How does a binder hold on to a surface where small oily patches lie among charged side chains, many of them acidic? That is the problem posed by this mostly helical site on a DUF4242 domain-containing protein from Gammaproteobacteria. The binder is a 125-residue nanobody, and each chain is numbered sequentially. All structures and outcomes here come from computation, not experiment.

The target sequence is: MMKNYMVAHTFKSEEHRSKHFEASSQLTPEYMREHMKNDSASFQMNWGNPDEMVTYCWWKAESPAAILEMLGEMAELYHNDIKEMPLVANVAD

The starting nanobody is: QVQLVETGGGLVQPGGSLRLSCTASGFNFRFSEMNWVRQAPGKGLEWLSGILGFGNDTYYADSVKGRFTISRDNAKNTLYLQMNSLQPDDTAVYFCAKERLQFIRGRLVPTEIIWGQGTQVTVSS

Backbone model:
């Protein structure tokens, strides 16, 4: 029973931001589509500005815990604010 | 491919100064933490200094603090090391380096360190 979640990742420090981008800059959309999902959580989209100390992700997941488990050690780079978003209006093509 | 090229080494008298440059290509330099390391004759590698990819946060080994200054120009993909008050013990090959950090199956894994060819610094009368 997948629900929509918005996750705000606030980097814990400048060092944590650097680690985030170093680790993630090598990931292609194709790789993420195949490997950032399991039966309990599926990464959908990220919005961010690399000059800011926060980045935002859309997940489909059974629970916030499922998202954090999928993130593993990457979750330790952030303060994670995870909010369920049951209402969606999408006007994109 | 990732490439790091150091320049600026040479012969200098004790008390002198040198500025080293490291030109980077093949990766997102702006996002990468960069480091300077040296290897003196007959010795192992010594980490000297590091600089974060986004901030101006810098850090130094005690052996060079106050004498060496690390900096970067992200528009030119170039890392610098300003070395002042050089002494004979600073004689070494100097390398710029980056650690490759990957996210694999929920883990952050350092997979390799990438080095340039190095530039020789010799401090002698």
């Amino acid at each position: 029973m997948m629900k929509n979640y918005m996750v705000a990742h606030t980097f814990k420090s400048e060092e944590h931001r650097s680690k985030h981008f170093e680790a993630s800059s090598q990931l292609t959309p194709e790789y993420m589509r195949e490997h950032m999902k399991n039966d309990s959580a599926s990464f959908q989209m990220n919005w961010g500005n690399p000059d800011e100390m926060v980045t935002y992700c859309w997940w489909k997941a059974e629970s916030p815990a499922a998202i954090l488990e999928m993130l593993g050690e990457m979750a330790e780079l952030y303060h994670n604010d995870i909010k369920e978003m049951p209402l969606v209006a999408n006007v994109a093509d | 491919q990732v490439q790091l090229v150091e320049t600026g080494g040479g012969l200098v008298q004790p008390g002198g100064s040198l500025r080293l440059s490291c030109t980077a290509s093949g990766f997102n330099f702006r996002f990468s933490e960069m480091n300077w390391v040296r290897q003196a004759p007959g010795k192992g590698l010594e980490w000297l200094s590091g600089i974060l990819g986004f901030g101006n946060d810098t850090y130094y080994a005690d052996s060079v603090k106050g004498r060496f200054t690390i900096s970067r120009d992200n528009a030119k993909n170039t890392l610098y090391l300003q070395m002042n008050s050089l002494q004979p013990d600073d004689t070494a090959v100097y390398f710029c380096a980056k650690e490759r950090l990957q996210f694999i199956r929920g883990r952050l894994v350092p997979t390799e360190i990438i080095w340039g060819q190095g530039t020789q610094v010799t401090v002698s009368s």

Each variant carries mutations in the nanobody and is compared with the working design, meaning the best one so far.

Might F31S with L108N make the nanobody a weaker binder?

Yes, it is predicted to be weaker. In the starting design, F31 in CDR1 rests against target F21 and P50, while L108 in CDR3 covers target E73, M74 and L77. The variant has no reliable modelled pose. Smaller, polar side chains probably cover these two hydrophobic patches poorly, though the mutations cannot be judged separately.

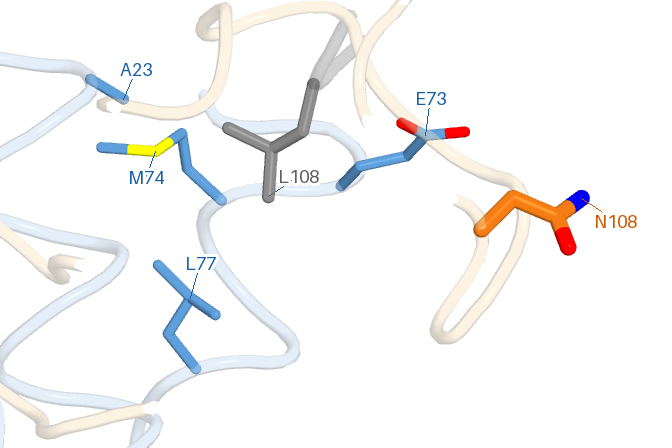
L108N is laid onto the earlier pose near target A23, E73, M74 and L77, with the old side chain gray, the new one orange and target residues blue. These views use one predicted model apiece and draw its polar contacts as dashes; a bond that most other predictions lack is treated as absent in the text.

Does G55Y with G106N weaken or strengthen binding?

It weakens predicted binding. G55 in CDR2 only grazes target E14 and R17, and G106 in CDR3 shares a backbone hydrogen bond with target E73. Replacing glycine can crowd or reshape a loop, but the variant cannot be placed with confidence, so the cause stays open.

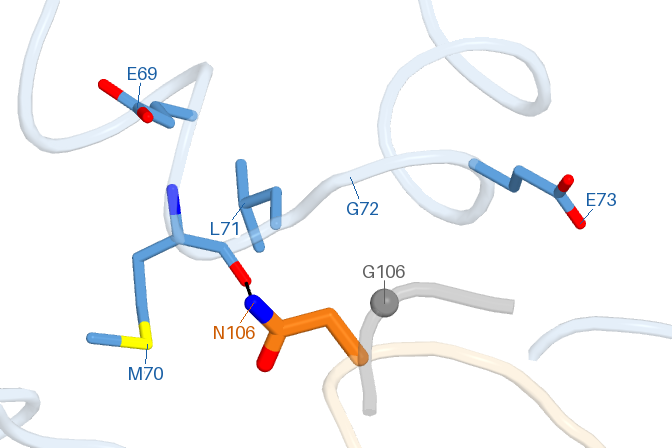
G106N is shown beside target E69, M70, L71, G72 and E73.

What verdict would you give R30L with S32N?

Unfavourable; computed binding goes down. In CDR1, R30 forms a salt bridge with target D51, and S32 hydrogen-bonds to target E22. No dependable pose emerges for the variant. Leucine cannot pair with an aspartate's charge, which is a plausible cost, although S32N may also contribute.

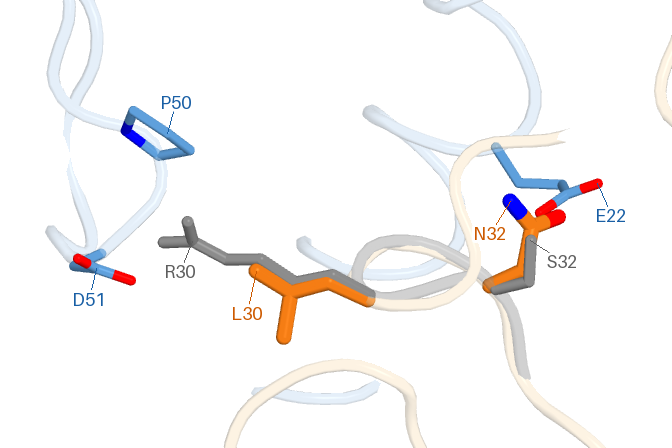
R30L and S32N are laid onto the earlier pose near target E22, P50 and D51.

Which better describes the variant with N28R and R100N: a stronger binder or a weaker one?

A stronger binder, by prediction, and both mutations enter the working design. Position 28 in CDR1 skims target S25 before and after. In CDR3, R100 brushes target E22 and Q26, and N100 brushes only E22. An arginine in effect moves between loops, but such faint contacts do not explain the gain.

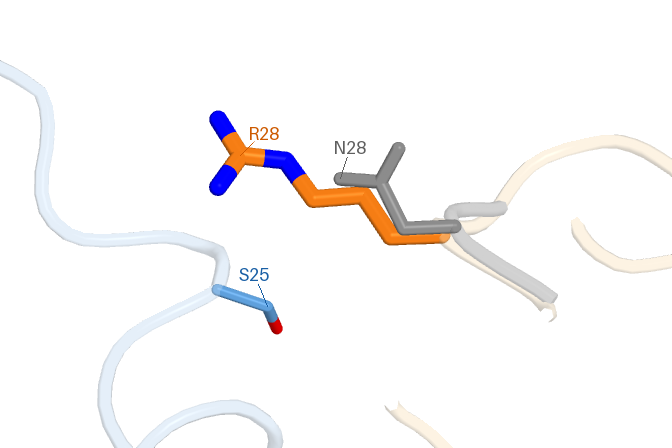
N28R is shown beside target S25.

If the working design acquires E33K, which way does binding move?

Upward, the model predicts, so K33 is kept. Neither side chain makes a lasting contact with the target from this CDR1 position. The benefit may be longer-range electrostatics, since a negative charge becomes positive opposite a face bearing target E14, E15 and E22.

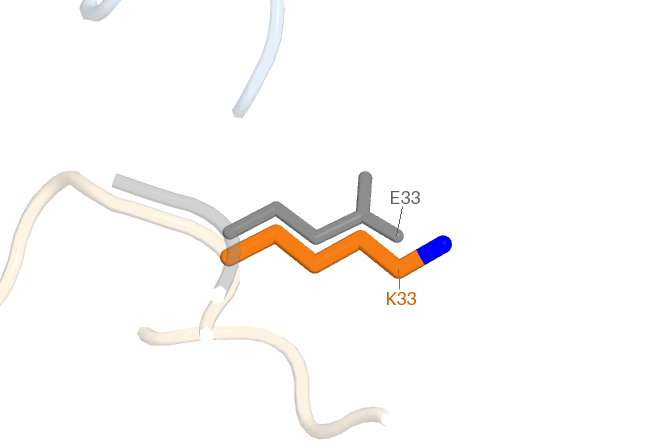
E33K is shown with no target residue close enough to be drawn.

Could G53A make this a weaker binder?

Not weaker; it is predicted to be stronger, and A53 is carried forward. G53 in CDR2 hardly reaches target S18 in the working design, whereas alanine sits against it and hydrogen-bonds to it through the backbone. The methyl group may fill a small gap or steady the loop. Binder F31, K33 and L52 also gain contacts with target S25, E22 and S18, respectively, while binder S32 and K98 lose their polar links to target E22.

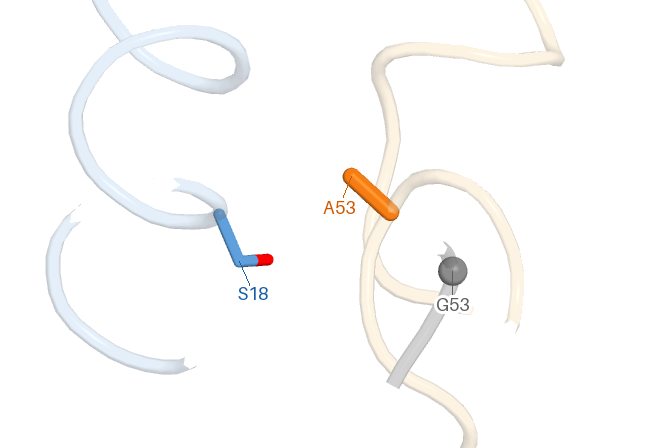
G53A is shown beside target S18.

Does K33E with F103L strengthen binding or weaken it?

It weakens predicted binding greatly. K33 lies against target E22; E33 makes a backbone hydrogen bond there but restores the charge that fared worse earlier. In CDR3, F103 covers target L71 and M74. Leucine keeps M74, trades L71 for target L27 and adds a backbone hydrogen bond to target Y31. Both the charge reversal and the missing ring may matter.

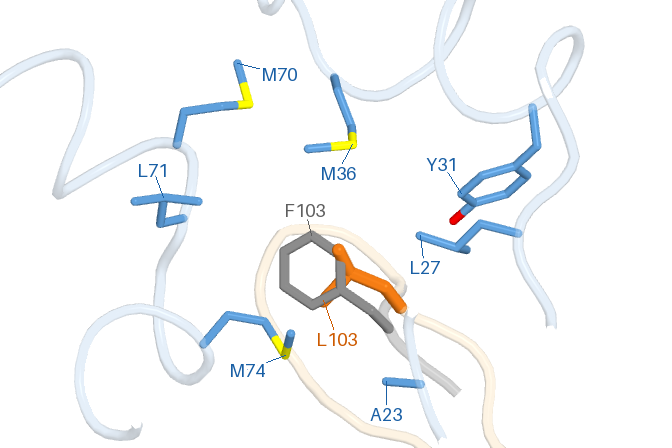
F103L is shown among target A23, L27, Y31, M36, M70, L71 and M74.

What is the verdict on F31Y with F54E?

Very unfavourable; modelled binding falls sharply. The binder's new tyrosine still meets target F21 and P50 and forms new hydrogen bonds, though it loses target E22 and S25. In CDR2, F54 lies across target R17, F21 and P50. E54 forms a salt bridge with R17, but leaves the other two and brings its charge close to target E14. One ion pair probably cannot repay that, although the tyrosine may share the blame.

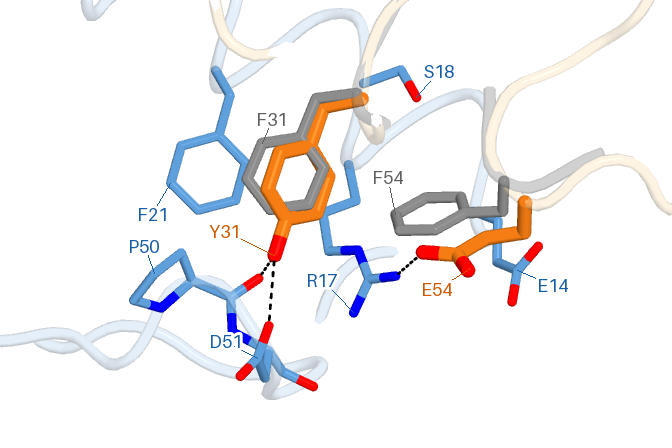
F31Y and F54E are shown near target E14, R17, S18, F21, P50 and D51, with the old binder laid onto the new pose.

Is the variant with K33R and F54T a stronger binder than the working design, or a weaker one?

A weaker one, as computed. R33 gives up the lysine's contact with target E22 and only grazes target E15. T54 touches target E14 in place of R17, F21 and P50. Since position 33 stays positive, the uncovered patch is a likely cause, though neither mutation is tested alone.

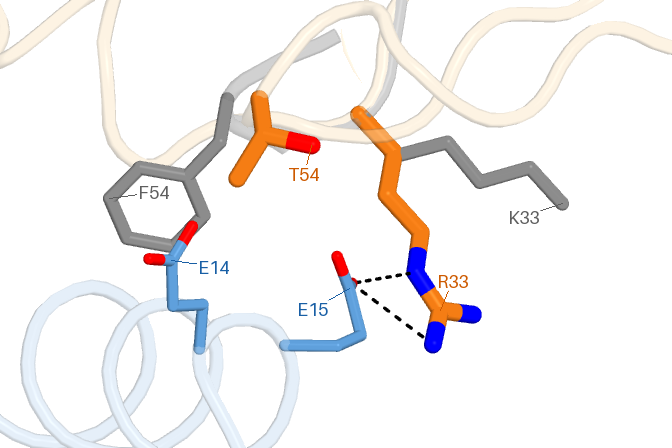
F54T and K33R are shown near target E14 and E15, with the old binder laid onto the new pose.

Suppose the working design takes on F54Q and D57G: where does binding go?

Downward, by prediction. Q54 makes only glancing contact with target E14 and S18, leaving the patch that phenylalanine covers. Nearby in CDR2, D57 barely reaches target E14, and glycine has no steady partner. Any benefit from removing that acid seems outweighed, perhaps by lost hydrophobic contact or a looser loop.

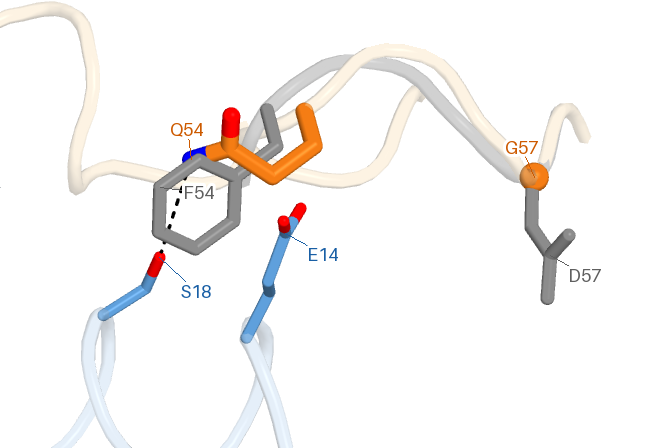
F54Q and D57G are shown near target E14 and S18, with the old binder laid onto the new pose.

Would D57T with L101S make for a weaker binder?

Yes, a weaker one in the model. Position 57 remains at the fringe of target E14. L101 in CDR3 lies along target K19, E22 and A23, with a backbone hydrogen bond to target Q26. Serine still touches E22 and A23 and hydrogen-bonds to K19 and E22 instead. These bonds compete with water and may be worth less than leucine's nonpolar bulk.

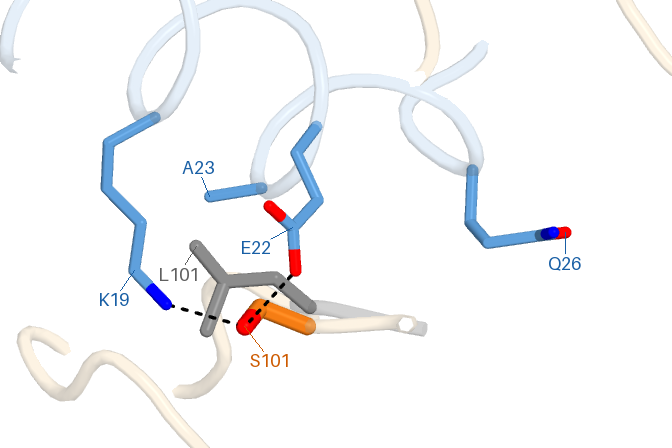
L101S is shown beside target K19, E22, A23 and Q26.

Does L52K weaken or strengthen binding?

It weakens computed binding. L52 in CDR2 rests on target E14, E15 and S18. Lysine keeps the last two and gains a salt bridge with target E22, while binder L108 loses target L77. Burying a charge may cost more than the bridge returns, so an acidic neighbourhood need not favour lysine at every position.

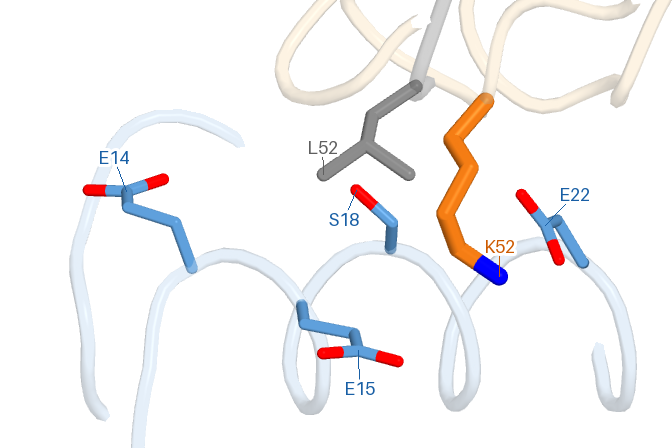
L52K is shown beside target E14, E15, S18 and E22.

How would you judge F31N with I104S?

Unfavourable; predicted binding drops. N31 keeps the contacts with target E22 and S25 and hydrogen-bonds to the backbone of target F21, but the ring's packing against target F21 and P50 is gone. The bridge from binder R30 to target D51 also disappears. Position 104 in CDR3 scarcely meets target Y31 either way, which makes F31N the likelier cause.

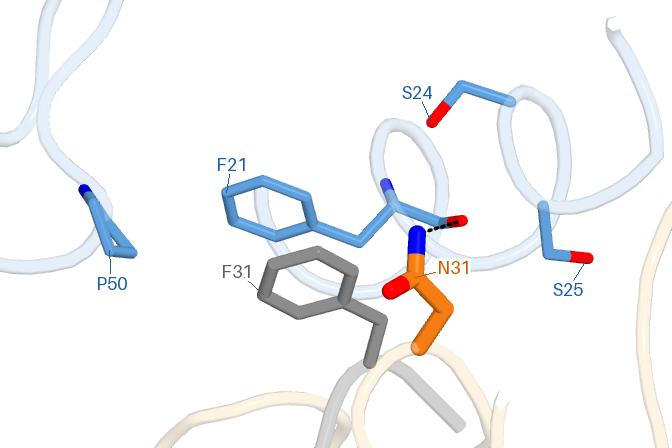
F31N is shown beside target F21, S24, S25 and P50.

Which describes the F54L variant: stronger or weaker?

Much weaker, the model predicts. Leucine keeps target R17 but loses target F21 and P50, and binder F31, K33 and L52 each lose a contact. This single mutation suggests that being hydrophobic is not enough at position 54: the side chain must also reach the patch.

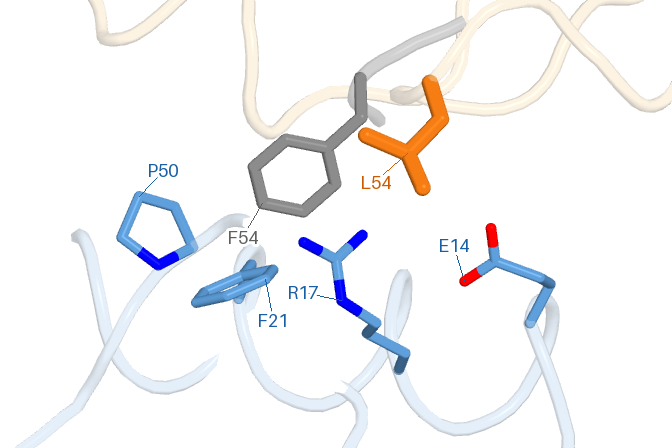
F54L is shown beside target E14, R17, F21 and P50.

If F54I and G106R are added, in which direction does binding move?

Upward, as computed, and both join the working design. I54 keeps the ring's contacts with target R17, F21 and P50, perhaps because isoleucine branches nearer the backbone than leucine and directs its bulk differently. R106 retains the backbone hydrogen bond to target E73, lies against target M70 and forms a salt bridge with target E69. These additions could explain the gain, but neither mutation is isolated.

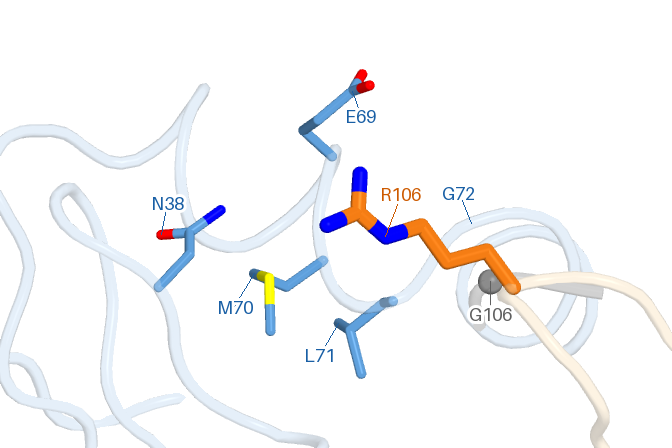
G106R is shown beside target N38, E69, M70, L71 and G72.

Might A53G with N100E leave the nanobody a weaker binder?

Yes, far weaker by prediction. G53 loses alanine's packing and hydrogen bond at target S18, undoing an earlier gain. N100 lies against target E22, whereas E100 shifts to target Q26, possibly repelled by the like charge. Binder F31 also loses target P50. Both mutations may contribute.

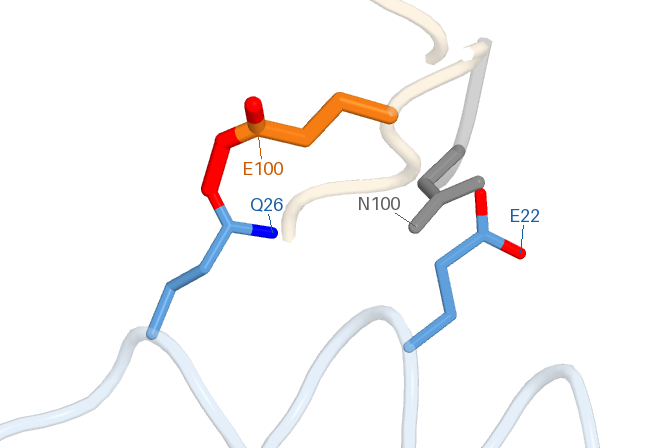
N100E is shown beside target E22 and Q26.

Does L108I weaken or strengthen binding?

Neither; predicted binding is about steady, and L108 stays. Isoleucine preserves the contacts with target E73, M74 and L77 and also reaches target K19 and A23, while binder L101 loses its backbone hydrogen bonds. This patch appears to accept either shape.

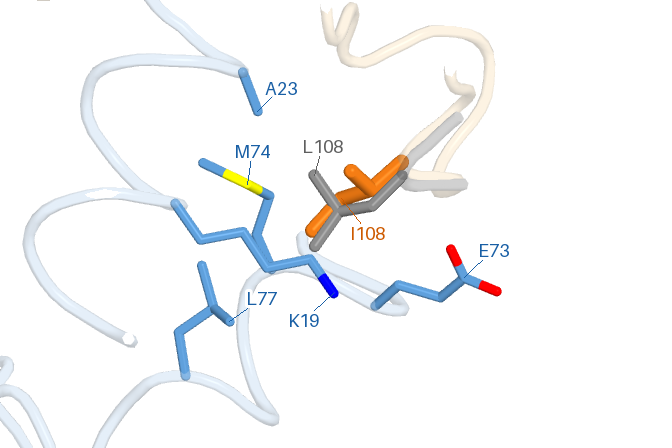
L108I is shown beside target K19, A23, E73, M74 and L77.

Which design comes out best overall?

The one carrying N28R, E33K, G53A, F54I, R100N and G106R. It is predicted to bind far better than the start, and its interface is modelled with confidence.

Its sequence is: QVQLVETGGGLVQPGGSLRLSCTASGFRFRFSKMNWVRQAPGKGLEWLSGILAIGNDTYYADSVKGRFTISRDNAKNTLYLQMNSLQPDDTAVYFCAKENLQFIRRRLVPTEIIWGQGTQVTVSS

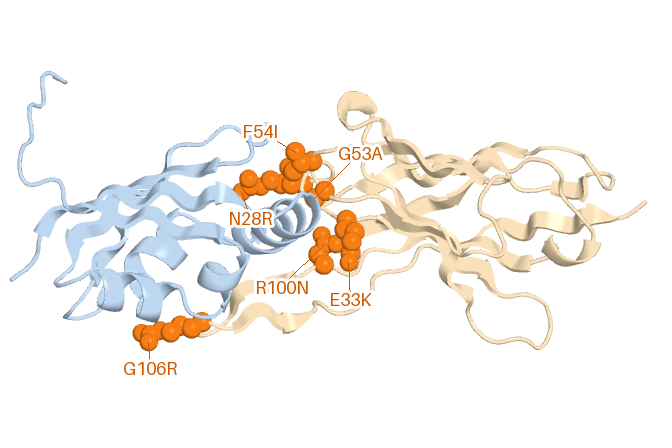
The final complex is shown with the target pale blue, the binder pale orange and the side chains that differ from the start as orange spheres.

What does this target want from a binder?

The predictions favour well-fitted hydrophobic cover on two patches. Target F21 and P50 take phenylalanine at binder position 31 and isoleucine or phenylalanine at 54. Target L71, M74 and L77 take phenylalanine at 103 and leucine or isoleucine at 108. Along the helix carrying target S18, the better designs have a small alanine at 53 and leucines at 52 and 101.

Positive charge is favoured in particular places: binder R30 opposite target D51, binder R106 opposite target E69, and lysine over glutamate at 33. Binder R28 and N100 are favoured as a pair, for unclear reasons.

The predictions argue against leucine at 54, lysine at 52 and glycine at 53. Less directly, from paired mutations, they discourage acids at 54 and 100 and small polar replacements for the hydrophobic anchors. In these models, a new hydrogen bond or salt bridge does not make up for giving away a well-seated nonpolar side chain.